The target was a Knr4/Smi1-like domain-containing protein from Dactylosporangium.

Target sequence: MEQDSVIYHVAEDLSRGKPRGNTRLPGSGPARSRRIDDRNRRYSDPVDPAAFDALAEPFLRKAAEWAAREGFTTIDRYTCTPEVIARVEAQMGVTFPEQYKAFMTRYGGGMFGYLELFRPVDPDAPETDLDIRSENDLEFPDRDFIAVAPVGTGDYWGFPVTDGRCHEQIWFHFHDGYERKLVAADFLEFVAEHGLKSSSDRALELRNQ

Starting minibinder: MAKKFLEKLDKMPRSKFLKELKDAVIDKIENGEDLGGLSKKELEYILNIDDDDDEFEELFLRKVVRRVL

The two are predicted to dock like this:
């Protein structure tokens, strides 16, 4: 019998610092393994891509079963190469987080669970929907925020930017005010919680395993 | 329009939501409007959908709302 916690069987223990690890570069080095105060600091370390892969596997399997049965898909797989990503970064004048780049190479943008994700598109390709550059040229032209997904209410989820570098954290940007609210410590946590609807307790396990 | 339908998806009885969705899709077909790249199989699924409660059906309905409405 499949358990509600299939995730627990495949997730690795990735001890991490506080969620408000905030301005610290994610996965930037051994410092995260040396933090004295990371007890009860559920979001300090980045989600391990391999743990995320294991979390996503049951969802992708069910999506494939649906597609085989119904003859059409409920998800997109708009992947791109690291070369395309680098060209988009250069064109936009920003550096994306490593988790975002890994995701776009392996899973791709578009519909992914309950999320609709913008994606890097080859600058030489014809204009296409969900192009992260085009969407941000329109909505956030100053490059102080890089939106990665529309909420559906006119609001956006995205990365704050400092000196051309996207932060690891995902924030909710309110369209009718100058407010932003922290949503997730990193991109893979964001996708797990908002795209795949995994529980916050499961996200903690991905980080502590 | 997508924003309005997305808000309705979680707030109204599913059978009523499906009826409004079908009516909106039919209206676009009758007016010759863009259907957001939906395939024939996808349109047939929408127009023949019963009030079943399936997680992947809900994900597909969200795709339809975002792409068509």
């Amino acid at each position: 019998m499949e358990q509600d916690s299939v995730i627990y069987h495949v997730a690795e223990d990735l001890s991490r610092g506080k969620p408000r690890g905030n301005t610290r570069l994610p996965g930037s080095g051994p410092a995260r393994s040396r933090r004295i105060d990371d007890r009860n600091r559920r979001y300090s370390d980045p989600v391990d891509p391999a743990a995320f892969d294991a979390l996503a596997e049951p969802f992708l399997r069910k999506a494939a079963e649906w597609a085989a049965r119904e003859g059409f898909t409920t998800i997109d797989r708009y992947t791109c190469t690291p070369e395309v990503i680098a060209r988009v970064e250069a064109q936009m004048g920003v550096t994306f987080p490593e988790q975002y780049k890994a995701f776009m190479t392996r899973y791709g943008g578009g519909m992914f669970g309950y999320l609709e994700l913008f994606r890097p598109v080859d600058p030489d390709a014809p204009e296409t929907d969900l192009d992260i550059r085009s969407e941000n040229d329109l909505e956030f032209p100053d490059r102080d925020f890089i939106a990665v997904a529309p909420v559906g209410t006119g609001d956006y989820w995205g990365f704050p930017v400092t000196d051309g570098r996207c932060h690891e954290q995902i924030w909710f940007h309110f369209h009718d005010g100058y407010e932003r609210k922290l949503v997730a410590a990193d991109f893979l946590e964001f996708v797990a919680e908002h795209g795949l609807k995994s529980s916050s307790d499961r996200a903690l396990e991905l980080r502590n395993q | 329009m997508a924003k309005k339908f997305l808000e309705k998806l979680d707030k109204m009885p599913r059978s009523k939501f499906l009826k409004e969705l079908k009516d909106a899709v039919i209206d676009k077909i009758e007016n010759g409007e863009d259907l957001g790249g939906l395939s024939k199989k996808e349109l047939e699924y929408i127009l023949n959908i019963d009030d079943d409660d399936d997680e992947f059906e809900e994900l597909f309905l969200r795709k339809v709302v975002r792409r068509v409405l």

Every structure and outcome here is a model's prediction, not a laboratory measurement.

## Variant 1

We begin with two binder edits, tyrosine 45 to glycine and arginine 66 to valine. The tyrosine lay against the target's Trp66, Glu70 and Phe72, the arginine against its Met111 and Glu116. By the model, this variant was less likely to bind than the parent sequence, meaning the best design so far. Valine kept both partners, but glycine only grazed Phe72, so the missing ring probably mattered.

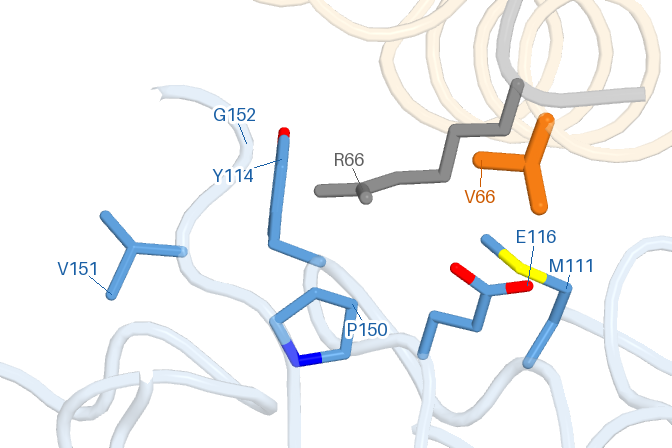
Arginine 66 (gray) to valine (orange), with target residues including Met111 and Glu116 in blue. Throughout, dashed lines are the polar contacts of just the one model drawn; the text goes by what most predictions agree on, which may be fewer bonds.

## Variant 2

Next came arginine 62 to phenylalanine and arginine 67 to lysine. Arg62 touched target Tyr114, while Arg67 formed salt bridges with target Asp76 and Glu116. Predicted binding hardly changed, and neither edit was kept. In a shifted pose, phenylalanine added target Met111 and Leu115, while lysine touched Met111 and bridged only Glu116. A gain may have offset a loss.

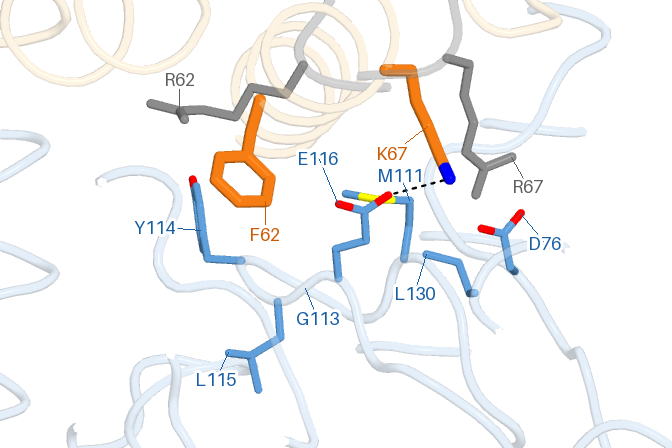
Arginine 62 to phenylalanine and arginine 67 to lysine, near target Asp76, Tyr114 and Glu116.

## Variant 3

Here phenylalanine 56 to tryptophan accompanied arginine 66 to valine. Phe56 sat against the target's helical Phe59, Lys62, Ala63 and Trp66, and Arg66 against its Met111 and Glu116. The model expected a weaker binder. Tryptophan added target Thr74 and valine lost Met111; either the bulkier ring or the shorter side chain could have been responsible.

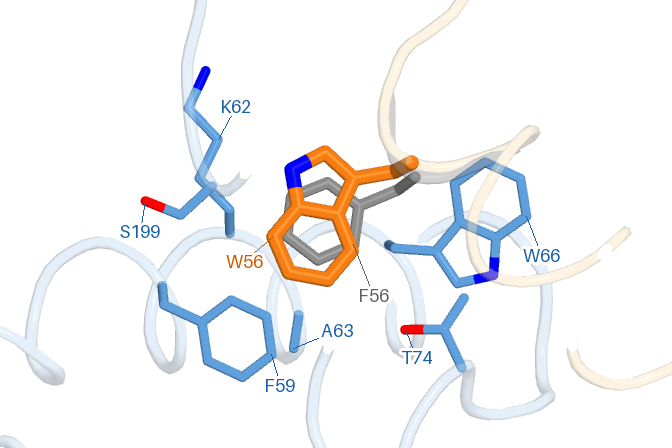
Phenylalanine 56 to tryptophan, overlaid beside target Phe59, Trp66 and Thr74.

## Variant 4

Now consider tyrosine 45 to asparagine with glutamate 55 to arginine. Tyr45 covered target Trp66, Glu70 and Phe72, whereas Glu55 merely brushed target Tyr114. This variant was far less likely to bind, by the model. It could not be placed reliably, leaving no contacts to interpret, though losing the tyrosine ring was again a plausible cause.

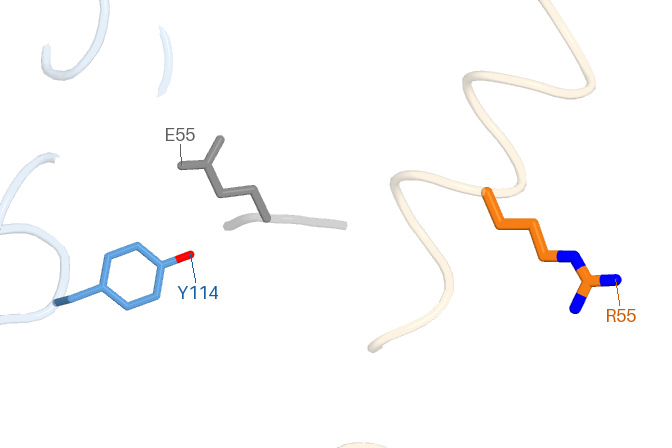
Glutamate 55 to arginine, laid onto the parent's pose near target Tyr114.

## Variant 5

Arginine 62 to phenylalanine returned, now with arginine 66 to methionine. The first arginine contacted target Tyr114, the second Met111 and Glu116. The result was expected to be a stronger binder and became the parent sequence.

The binder shifted, setting Phe62 against target Met111, Tyr114 and Leu115, and Met66 against target Glu116 and Gly152. Its Arg67 gained a salt bridge to target Asp129. Nonpolar side chains likely suited this largely hydrophobic patch, although neither edit was tested alone.

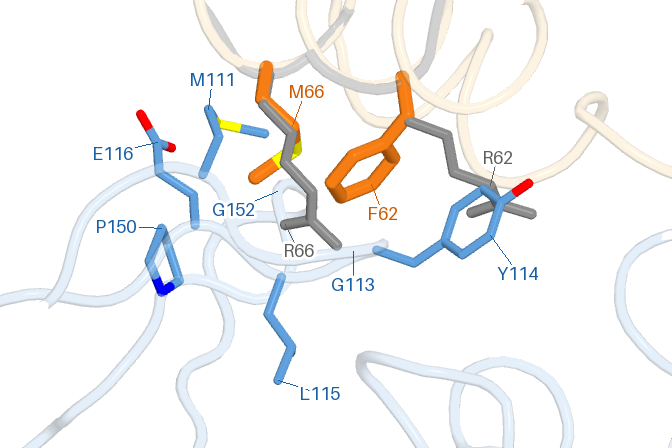
Arginine 62 to phenylalanine and arginine 66 to methionine, overlaid near target Met111, Tyr114 and Gly152.

## Variant 6

A single edit followed, glutamate 57 to glutamine, at a position touching target Trp66. The model judged binding more likely, and the edit was carried forward. Glutamine kept that contact, and a changed pose brought binder Leu9 and Asp10 to target Tyr8. Perhaps a neutral amide was easier than a charge to shield from water beside the ring.

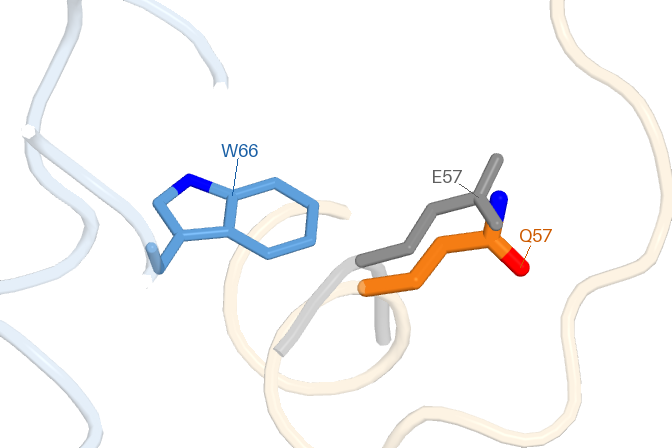
Glutamate 57 to glutamine, beside target Trp66.

## Variant 7

Then came leucine 9 to phenylalanine and leucine 59 to isoleucine. Leu9 touched the target's Ile7 and Tyr8, and Leu59 its Phe59, Gly113 and Tyr114. A stronger binder was predicted, so both edits entered the parent sequence. Yet Phe9 found no stable partner, and Ile59 retained only Gly113 and Tyr114. The contacts did not explain this gain.

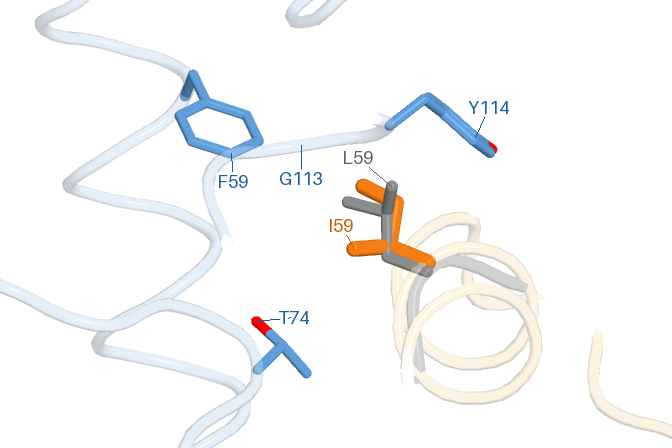
Leucine 59 to isoleucine, near target Phe59, Gly113 and Tyr114.

## Variant 8

Take glutamate 58 to serine with phenylalanine 62 to lysine. Glu58 hydrogen-bonded to target Tyr114, and Phe62 rested on target Met111, Tyr114 and Leu115. Binding became less likely, by the model. Serine still touched Tyr114, and lysine bonded to that residue's backbone but gave up Met111 and Leu115. The new bond apparently could not replace the hydrophobic packing.

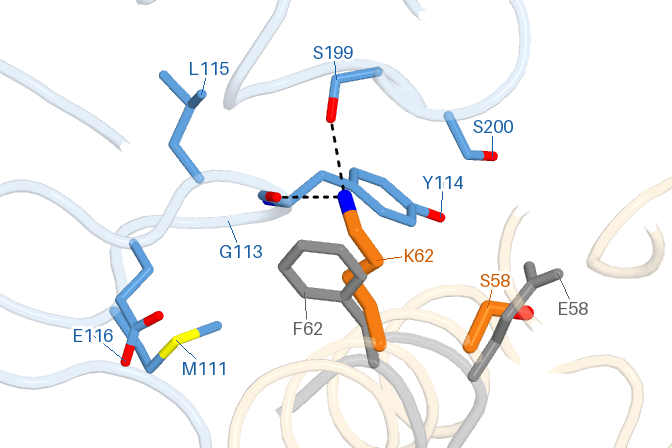
Glutamate 58 to serine and phenylalanine 62 to lysine, near target Met111, Tyr114 and Leu115.

## Variant 9

This variant combined methionine 66 to lysine with arginine 67 to phenylalanine. Met66 lay along target Glu116, Pro150 and Gly152; Arg67 touched target Met111 and paired with Glu116 and Asp129. The model expected a much weaker binder.

Lysine bonded to the target backbone at Pro150 and Val151, but both salt bridges vanished, and binder Phe62 left Met111 and Leu115 as the pose moved. Those losses together probably outweighed the new bonds.

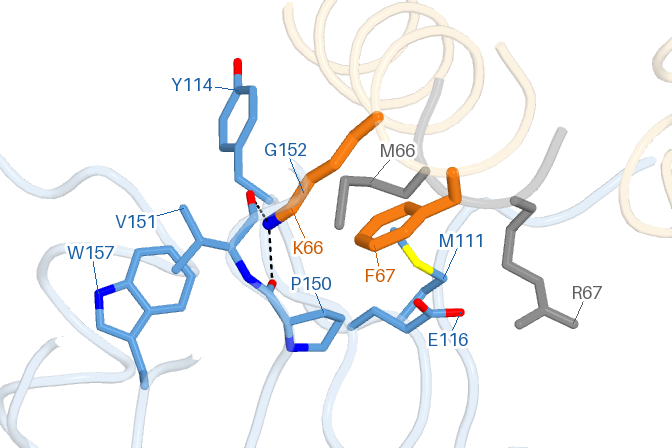
Methionine 66 to lysine and arginine 67 to phenylalanine, near target Glu116, Pro150 and Val151.

## Variant 10

The edits here were glutamate 58 to glutamine and lysine 63 to alanine. Glu58 bonded to target Tyr114, and Lys63 leaned on target Met111. By the model, the variant was less likely to bind. Alanine still reached Met111, but glutamine scarcely met Tyr114, and binder Arg67 lost both salt bridges, suggesting a partly indirect cost.

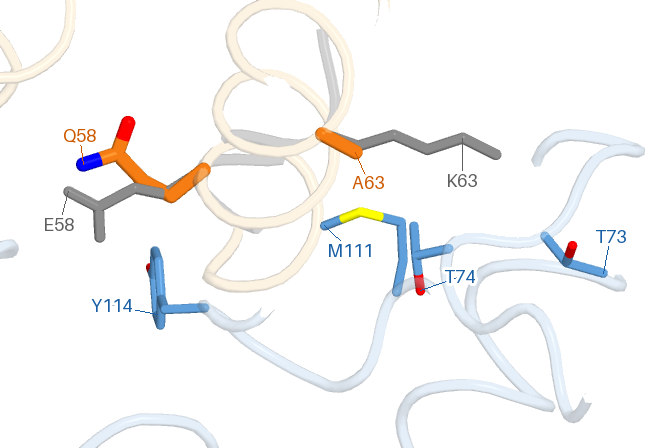
Glutamate 58 to glutamine and lysine 63 to alanine, near target Met111 and Tyr114.

## Variant 11

Alanine 2 to glycine was paired with lysine 63 to arginine. Ala2 skimmed target Gly152, while Lys63 contacted target Met111. The model found binding about as likely as before, and the parent sequence stood. Arg63 added a salt bridge to target Asp76, but Gly2 held no lasting contact and binder Met66 left target Pro150, possibly cancelling the benefit.

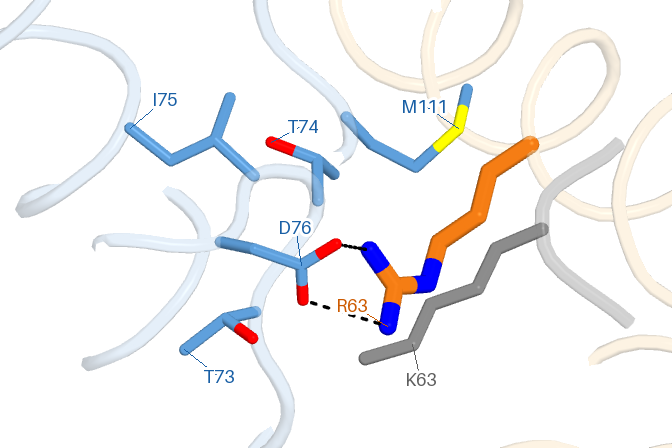
Lysine 63 to arginine, near target Thr74, Asp76 and Met111.

## Variant 12

What about leucine 6 to tryptophan with arginine 67 to glutamate? Leu6 touched target Gly152, and Arg67 bridged target Glu116 and Asp129. The prediction was a weaker binder. Tryptophan only grazed target Glu12, while Glu67 sat near the target's acidic Asp76 and Glu116. Repulsion had probably replaced attraction.

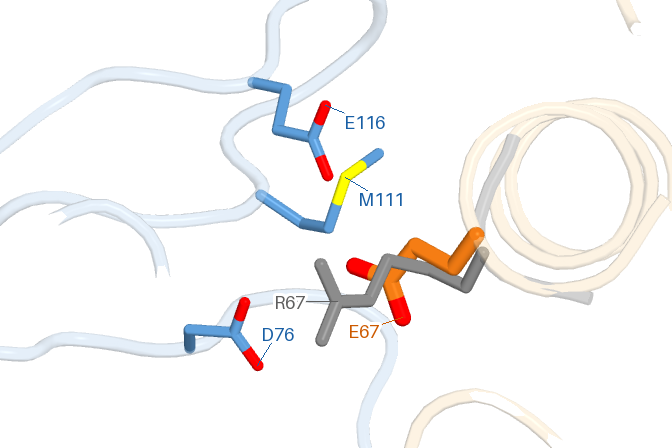
Arginine 67 to glutamate, overlaid near target Asp76, Met111 and Glu116.

## Variant 13

Next were lysine 3 to glutamine and isoleucine 59 to glutamine. Lys3 met target Thr153, and Ile59 met target Gly113 and Tyr114. The model rated this variant less likely to bind. Both glutamines kept those partners, but the binder moved and its Phe56 lost target Thr74. A polar amide may have been a poor fit at position 59.

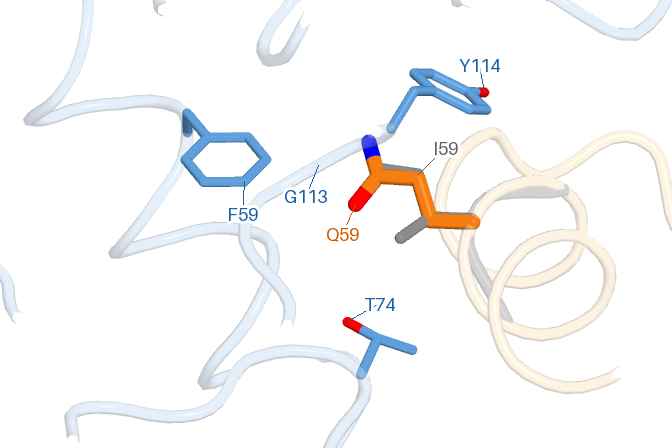
Isoleucine 59 to glutamine, overlaid near target Gly113 and Tyr114.

## Variant 14

Alanine 2 to lysine came with glutamate 58 to serine. Ala2 hardly reached target Gly152, while Glu58 hydrogen-bonded to target Tyr114. Expected to be a stronger binder, this variant became the parent sequence. Lys2 settled against Gly152, and serine preserved the hydrogen bond. Either edit may have helped, which suggested that losing Phe62 had been variant 8's problem.

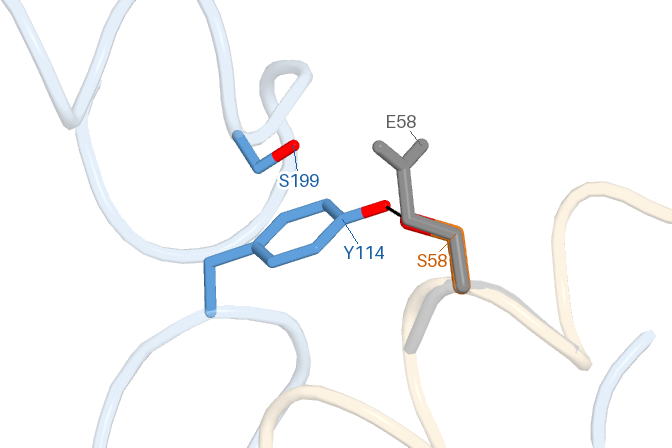
Glutamate 58 to serine, overlaid near target Tyr114 and Ser199.

## Variant 15

Now take lysine 2 to glutamine and tyrosine 45 to isoleucine. Lys2 touched target Gly152, and Tyr45 spanned target Trp66, Glu70 and Phe72. Binding was less likely, by the model. Glutamine kept Gly152, but isoleucine reached only Phe72, hinting that hydrophobicity could not substitute for the ring's reach.

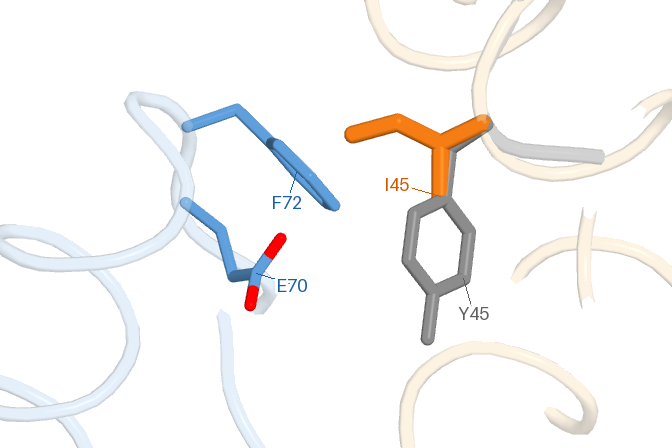
Tyrosine 45 to isoleucine, overlaid near target Glu70 and Phe72.

## What the predictions favored

The best design was variant 14, far more likely to bind than the start, by the model.

Final sequence: MKKKFLEKFDKMPRSKFLKELKDAVIDKIENGEDLGGLSKKELEYILNIDDDDDEFQSIFLFKVVMRVL

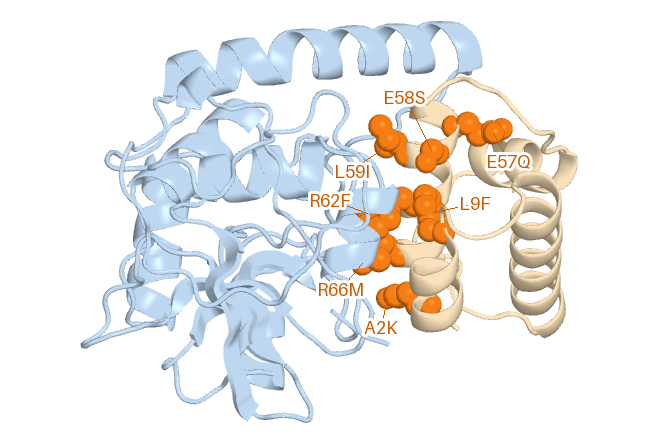
The final complex, with the target pale blue, the binder pale orange and changed side chains as orange spheres.

The predictions favored aromatic side chains on two target patches. Binder Tyr45, Phe56 and Phe60 covered the surface around target Trp66 and Phe72. Binder Phe62, flanked by nonpolar Ile59 and Met66, covered the target loop from Met111 to Glu116.

Around that core, the model preferred neutral glutamine at binder position 57 and a positive charge at 67, facing the target's acidic residues. The best design also had a hydrogen-bonding serine at 58 and lysines at 2 and 63.

The changes to avoid were removing the ring at 45 or 62, enlarging it at 56, making 59 polar, and stripping or reversing the charge at 67. Most edits came in pairs, so these preferences for individual positions remain inferences.